Biochemist: The target is A-type ATP synthase subunit F from the TACK group: MLEVEELKIVAIGDEDAVAGFKLAGVSEGKVAKTPEEVEAALKEAARDEEVAVVIITEDVASKAPSLLQELYLRPRPAIVEVPSKSGAVEEREDPIRELLRRAIGVEVSVG

The starting antibody Fv, numbered sequentially along its heavy (HC) and light (LC) chains, is: VH: EVQLQQSGPELVKPGASVKVSCKASGYTFDDYHMYWVKQNHGESLEWIAYILVYVGLIFYNQKFQGKATVTLDKSSSTAFMHLNSLTSEDSAVYYCARLGKGLDFWGQGTLVTVSA VL: QAVVTQESALTTSPGETVTLTCRSSTGAIAERYYANWVQEKPDHLFSGLIGVTSKRVPGVPARFSGSLTGDKAVLTITGAQTEDEAIYFCALLGLNSLVFGGGTKLTVL

Folding the sequences together gives this model.
Amino acid sequence: MLEVEELKIVAIGDEDAVAGFKLAGVSEGKVAKTPEEVEAALKEAARDEEVAVVIITEDVASKAPSLLQELYLRPRPAIVEVPSKSGAVEEREDPIRELLRRAIGVEVSVG
Amino acid sequence: EVQLQQSGPELVKPGASVKVSCKASGYTFDDYHMYWVKQNHGESLEWIAYILVYVGLIFYNQKFQGKATVTLDKSSSTAFMHLNSLTSEDSAVYYCARLGKGLDFWGQGTLVTVSA
Amino acid sequence: QAVVTQESALTTSPGETVTLTCRSSTGAIAERYYANWVQEKPDHLFSGLIGVTSKRVPGVPARFSGSLTGDKAVLTITGAQTEDEAIYFCALLGLNSLVFGGGTKLTVL
């Protein structure tokens, strides 16, 4: 049986990035642009035991470097940094495609 | 005792493939991430793949896209790395390493020699 | 994009204090990376010494210490021993990235 485990994924980025990830199947996004907003979003996601993965864009990640260093070394949530102009998964980023597939619980093609 | 036990050395011809294994023991496999690392003849080290073990996702260094394929078998606490279309440039020692608060434990290395 | 630079070779004597350094071409290490120190002994025997910039891996002798000074990561061996003759790699670990230095060959005479 092809079992696709549903993963709770939180995307953190600006409005365009969050919208793009939601269109790709991510159910929860946190819009954050200032350092304070980014730290708050990261802390909220990290406290949620149901969150398996946090996707964060490069430009937003650069605003909370110390907190990300601390969170990165924890076994979960897994922190994944993606390019800043990405709301769509490139062909060469197969792990992101797999992650999105798990978020919606089915196998889908992500363009 | 934490151990990463790798499969033995491989001597292969150009164009062949090899599969290297890394069996972890002495800790909870899901609690740590892993890397595959290449070393050419005692020169600098390069990361090949980064493994988020808990979620089963693998990220590749762009230099190794298409060359390396990593899989996991959580039931045996084992990571595998498949190297395809081998050339002499792929001759190296390959390591798995555990990511805790650093790269704390390493496998013993697997020598891959590509020779005509 | 980062290039990690280490001394290529250093020589010390038993009992002396020796310092190995690690620099990133992109500047400040502390803002984006944890520095890691790894020892390679003969027959490709790798073991972690220091992670998270200053934390010794359990079982590593207390003579090894790590620190951060400005834009450099530093490994200090206080009271070097002949068994410390090895190659020492710095590894800068960040999100989705790991960059190794070229390694420092330490000779203990």

Structural biologist: Every structure and outcome here is computed, and none is confirmed by experiment.

Biochemist: HC G100 grazes target L73, and LC L93 packs against target Y72. Do HC G100S and LC L93N damage the interface?

Structural biologist: No, predicted binding holds. The serine still only grazes L73, while the asparagine hydrogen-bonds to Y72. The pose shifts and HC Y35 and Y50 lose their bonds to Y72, so gains and losses may cancel.

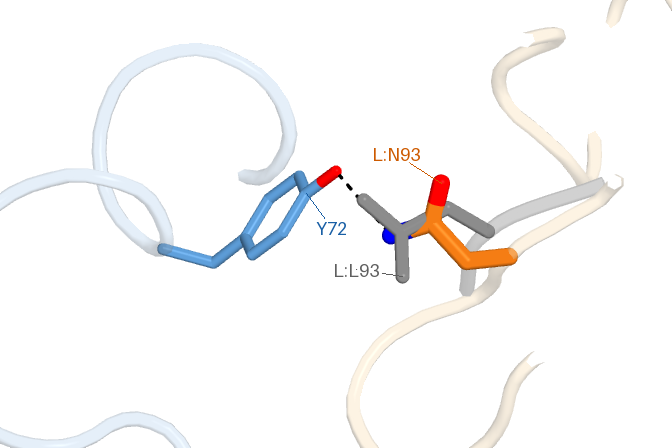
LC L93N beside target Y72, with the old binder overlaid on the new pose, the old side chain gray, the new orange and the target blue. In every panel, a dashed line is a polar contact in that particular model; the text goes by what most predictions agree on, which may be fewer bonds.

Biochemist: HC D30 brushes target P75, and HC L99 rests on target Y72 and L73. What's the verdict on HC D30G with L99P?

Structural biologist: Unfavourable, with weaker predicted binding and no reliable pose. Proline may distort CDR-H3, but neither change is isolated.

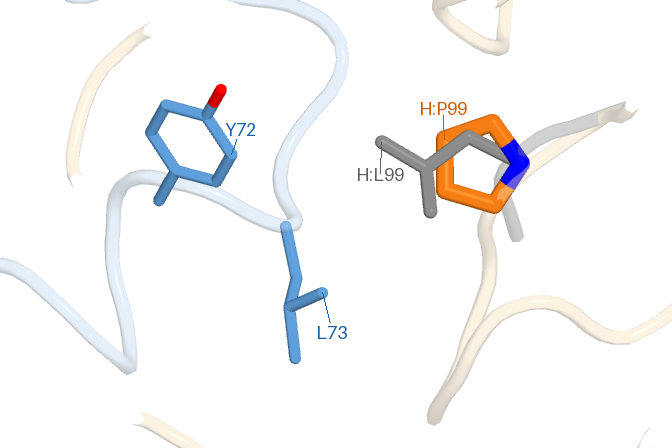
HC L99P with target Y72 and L73.

Biochemist: Is HC L99M, replacing that same leucine, worth synthesizing for tighter binding?

Structural biologist: Probably not; predicted binding looks unchanged. Methionine makes no lasting target contact, suggesting the leucine's packing is dispensable.

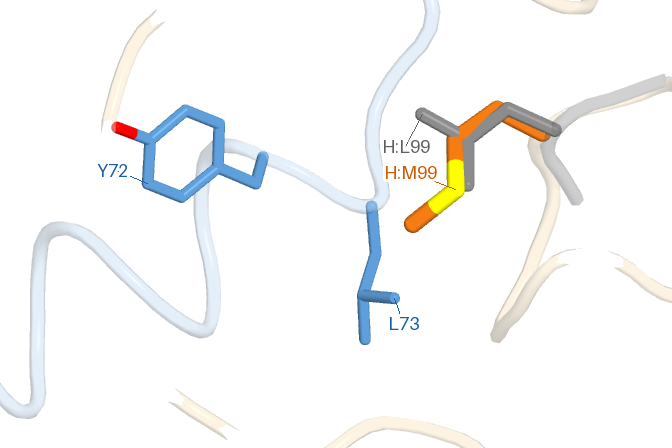
HC L99M with target Y72 and L73.

Biochemist: HC Y50 packs and hydrogen-bonds with target Y72, while LC L95 touches target L68, Y72, I79 and E81. How do HC Y50I and LC L95K affect complex formation?

Structural biologist: They are predicted to leave it unaffected. Isoleucine loses contact. Lysine keeps touching Y72 and E81 and adds a salt bridge to E81, perhaps offsetting the lost packing.

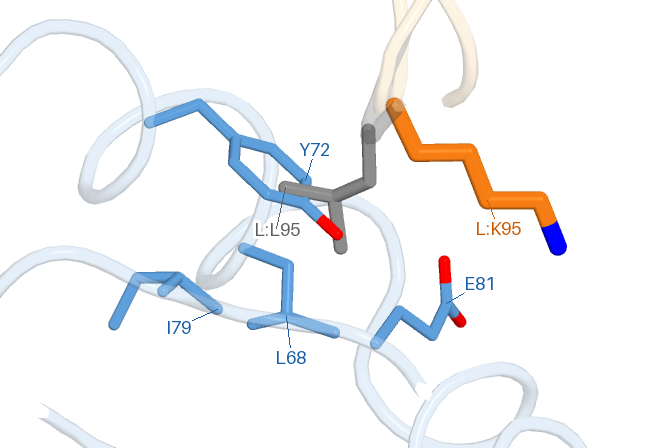
LC L95K with target L68, Y72, I79 and E81.

Biochemist: Does LC L95F, at that same patch, improve or worsen binding?

Structural biologist: Neither, in the prediction. The ring trades target L68 for V80, and LC N96 loses its bond to target E81. Position 95 seems to accept varied side chains.

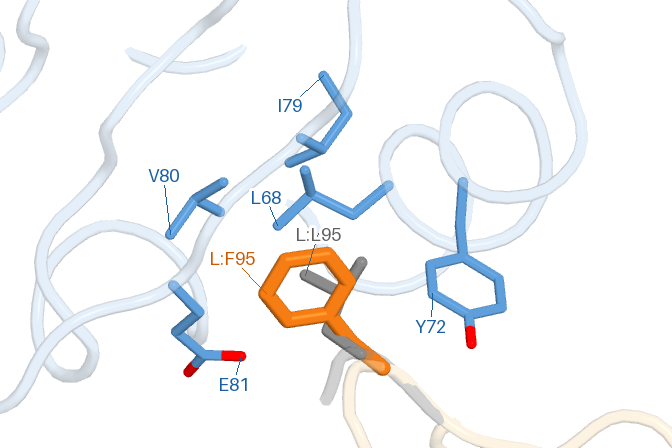
LC L95F with target L68, Y72, I79, V80 and E81.

Biochemist: HC I58 skims target P95, and LC N96 hydrogen-bonds to target E81's backbone. Do HC I58V and LC N96Q hurt the interface?

Structural biologist: No, they are predicted to benefit binding, and this candidate becomes the best design so far. Both positions keep their contacts. LC L93 gains a backbone hydrogen bond with target Y72, while HC Y35 and Y50 lose their bonds to it. The longer glutamine may let CDR-L3 settle better, though the valine could also contribute.

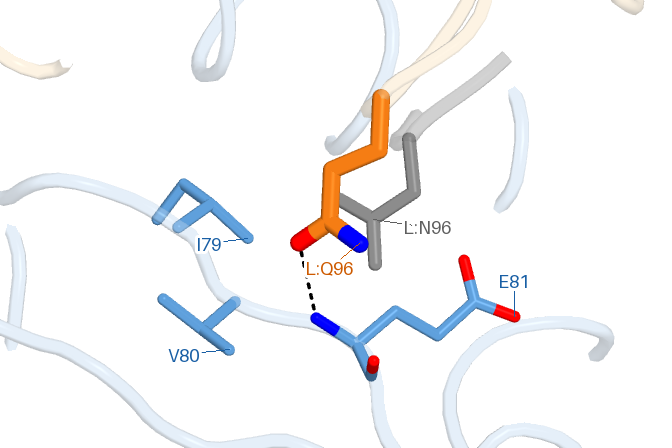
LC N96Q with target I79, V80 and E81.

Biochemist: HC L52 lies against target A78, and HC G56 has no stable contact. How do you judge HC L52R with G56S?

Structural biologist: Neutral, with predicted binding unchanged. Arginine keeps A78 and bonds to the backbone of target Y72, R74 and P77; serine makes no lasting contact. The pose shifts and HC F59 leaves target P95 and I96, possibly cancelling the gain.

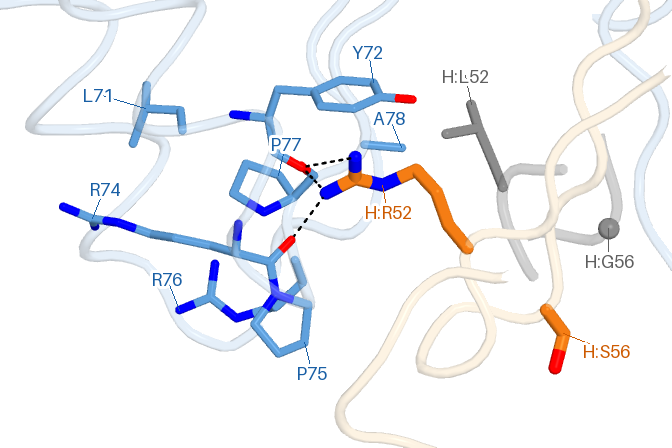
HC L52R and G56S with target Y72, R74, P77 and A78.

Biochemist: LC Q96 bonds to target E81's backbone. Is LC Q96Y worth making?

Structural biologist: No, it is predicted to bind worse. Tyrosine bonds to the backbone of both I79 and E81, but LC L93 loses its backbone bond with target Y72, and HC F59 leaves target I96. The bulky ring may unsettle its neighbours.

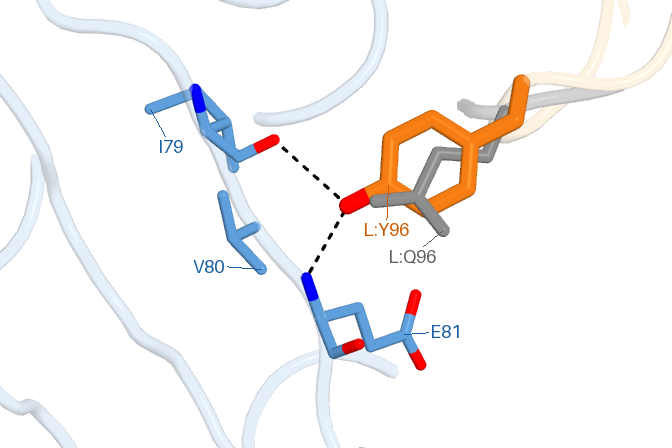
LC Q96Y with target I79, V80 and E81.

Biochemist: LC Y34 packs against target Q69 and L73. What do you predict for LC Y34T?

Structural biologist: Complex formation is predicted to be favoured, making this the best design so far. Threonine keeps Q69 and hydrogen-bonds to target Y72, whose backbone also gains a bond from HC H33. A smaller polar side chain may let this helix sit more snugly.

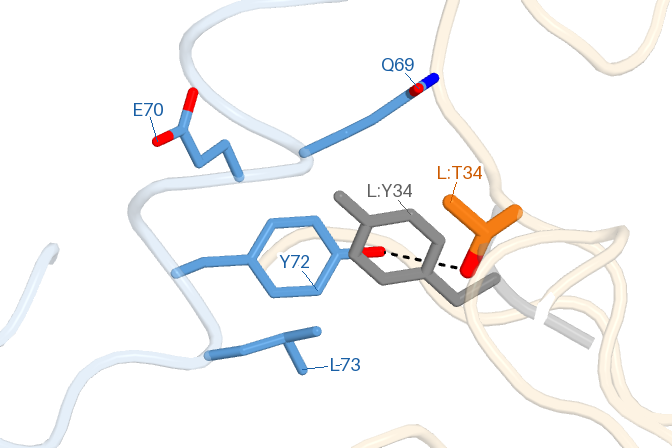
LC Y34T with target Q69, E70, Y72 and L73.

Biochemist: HC L52 still rests on target A78. Does L52R alone help or hinder?

Structural biologist: It worsens predicted binding. Arginine makes the same backbone bonds, but the pose shifts, breaking bonds from HC Y54 to target R76 and HC V55 to target R102. Both arginine candidates suggest that fitting it costs contacts elsewhere. Their different outcomes could reflect HC G56S or LC Y34T.

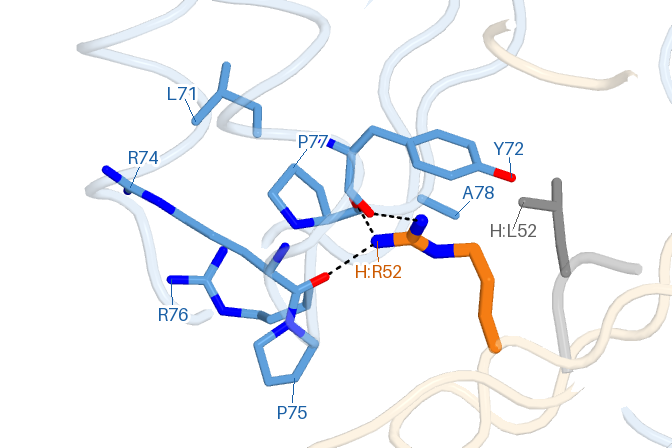
HC L52R with target Y72, R74, P77 and A78.

Biochemist: LC G94 only brushes target Y72. Does LC G94A harm the interface?

Structural biologist: No, binding is expected to hold. Alanine brushes Y72 too, and CDR-L1 contacts rearrange around target P65 and Q69. There seems to be room for a methyl group.

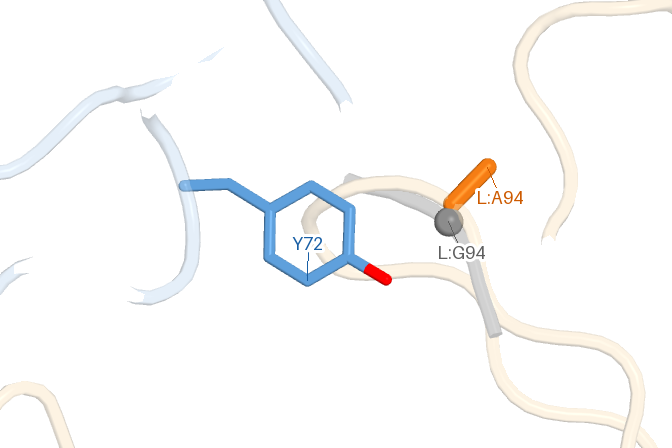
LC G94A with target Y72.

Biochemist: Neither HC V53 nor G56 steadily contacts the target. What's your verdict on HC V53P with G56S?

Structural biologist: Unfavourable, with weaker binding expected. Proline stays out of contact and serine grazes target R102, while HC H33 loses its hold on target Y72 and P75. Either change might reshape CDR-H2.

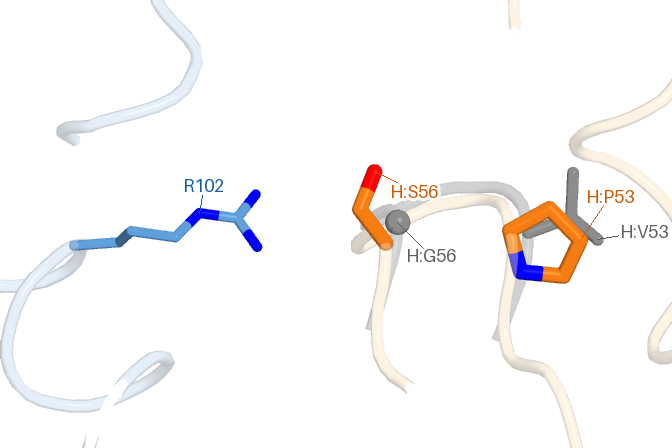
HC G56S and V53P with target R102.

Biochemist: HC F59 packs against target V80, P95 and I96, while LC G94 skims target Y72. Are HC F59Y and LC G94A worth synthesizing together?

Structural biologist: No, this candidate is predicted to bind more weakly. Alanine still skims Y72, but tyrosine keeps only P95. Since G94A alone looks neutral, the likely cause is the added hydroxyl against a hydrophobic patch.

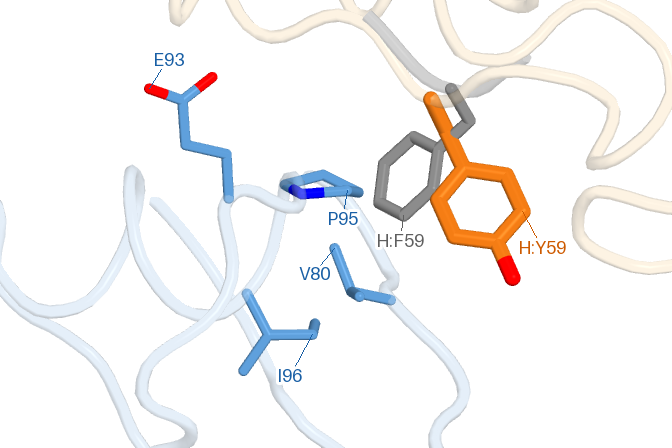
HC F59Y with target V80, E93, P95 and I96.

Biochemist: HC L57 touches target P95, E98 and L99; LC T34 touches target Q69 and bonds to Y72. What happens with HC L57D and LC T34P?

Structural biologist: Complex formation is predicted to be strongly disfavoured, and no dependable pose emerges. Aspartate would put negative charge near E98 and nonpolar residues, while proline removes threonine's hydroxyl. Either could be responsible.

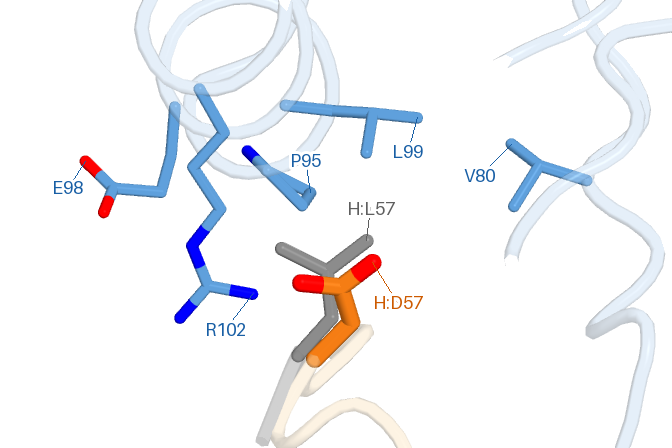
HC L57D overlaid on the earlier pose, with target P95, E98 and L99.

Biochemist: HC Y32 grazes target P75. Does HC Y32F improve or worsen binding?

Structural biologist: Neither; the prediction is neutral. Phenylalanine grazes P75 too, so the hydroxyl seems unimportant.

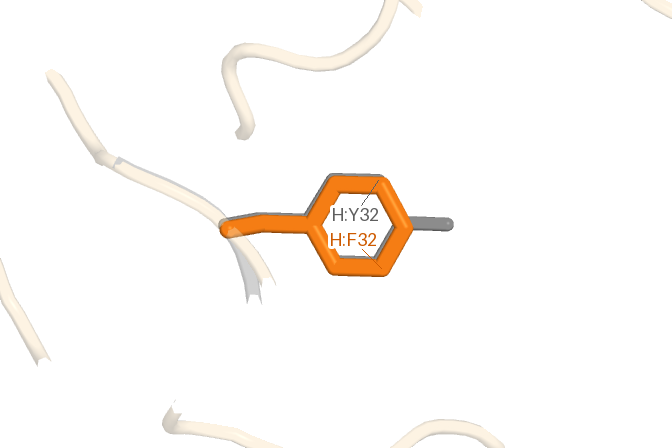
HC Y32F, with no target residue close enough to draw.

Biochemist: LC L93 packs against target Y72 and shares a backbone hydrogen bond with it. Does LC L93F damage the interface?

Structural biologist: Yes, predicted binding suffers greatly. Phenylalanine keeps no stable target contact. Since the earlier asparagine candidate holds up, the ring's bulk is the likely problem.

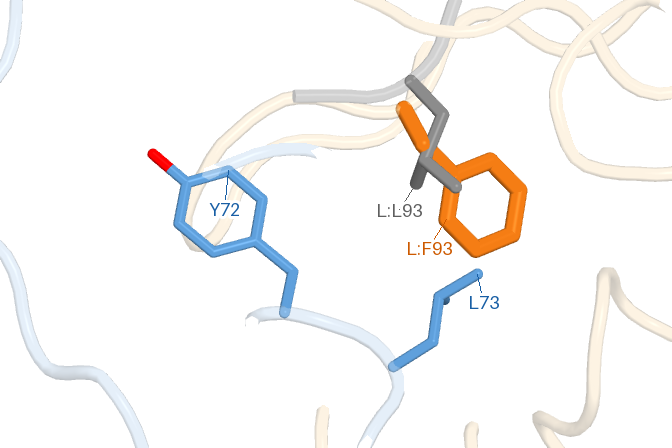
LC L93F with target Y72 and L73.

Biochemist: Which design is best overall?

Structural biologist: The one carrying HC I58V, LC N96Q and LC Y34T. Its predicted binding is far better than the start's, with moderate confidence in the interface: VH: EVQLQQSGPELVKPGASVKVSCKASGYTFDDYHMYWVKQNHGESLEWIAYILVYVGLVFYNQKFQGKATVTLDKSSSTAFMHLNSLTSEDSAVYYCARLGKGLDFWGQGTLVTVSA VL: QAVVTQESALTTSPGETVTLTCRSSTGAIAERYTANWVQEKPDHLFSGLIGVTSKRVPGVPARFSGSLTGDKAVLTITGAQTEDEAIYFCALLGLQSLVFGGGTKLTVL

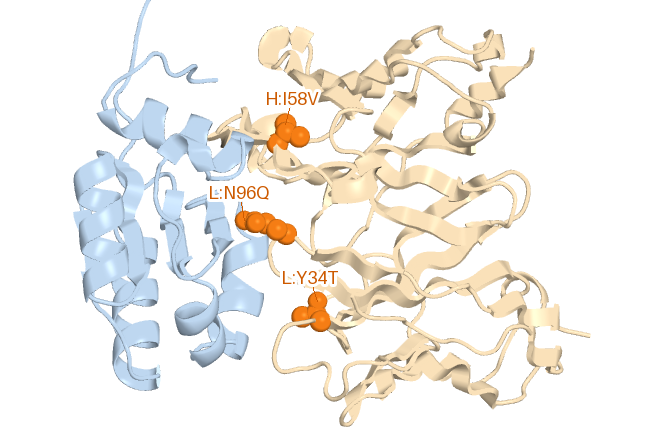
The final complex, with the target pale blue, the binder pale orange and changed side chains as orange spheres.

Biochemist: What does this target want from a binder?

Structural biologist: The predictions favor surrounding target Y72 with modestly sized side chains: leucine at LC 93 and threonine at LC 34, with HC H33 bonding to its backbone. They favor glutamine at LC 96, alongside HC V58, to reach target E81's backbone. On the heavy chain, they favor nonpolar L52 against target A78, and L57 and F59 against the patch of target V80, P95, I96 and L99, with bonds to target R76 and R102 preserved.

LC 95 and HC 32 look tolerant. The predictions disfavor aromatic rings at LC 93 and 96, arginine alone at HC 52 and probably a hydroxyl at HC 59. Every proline candidate also fares worse, though each carries a second change. An extra hydrogen bond does not appear to pay when it displaces existing contacts.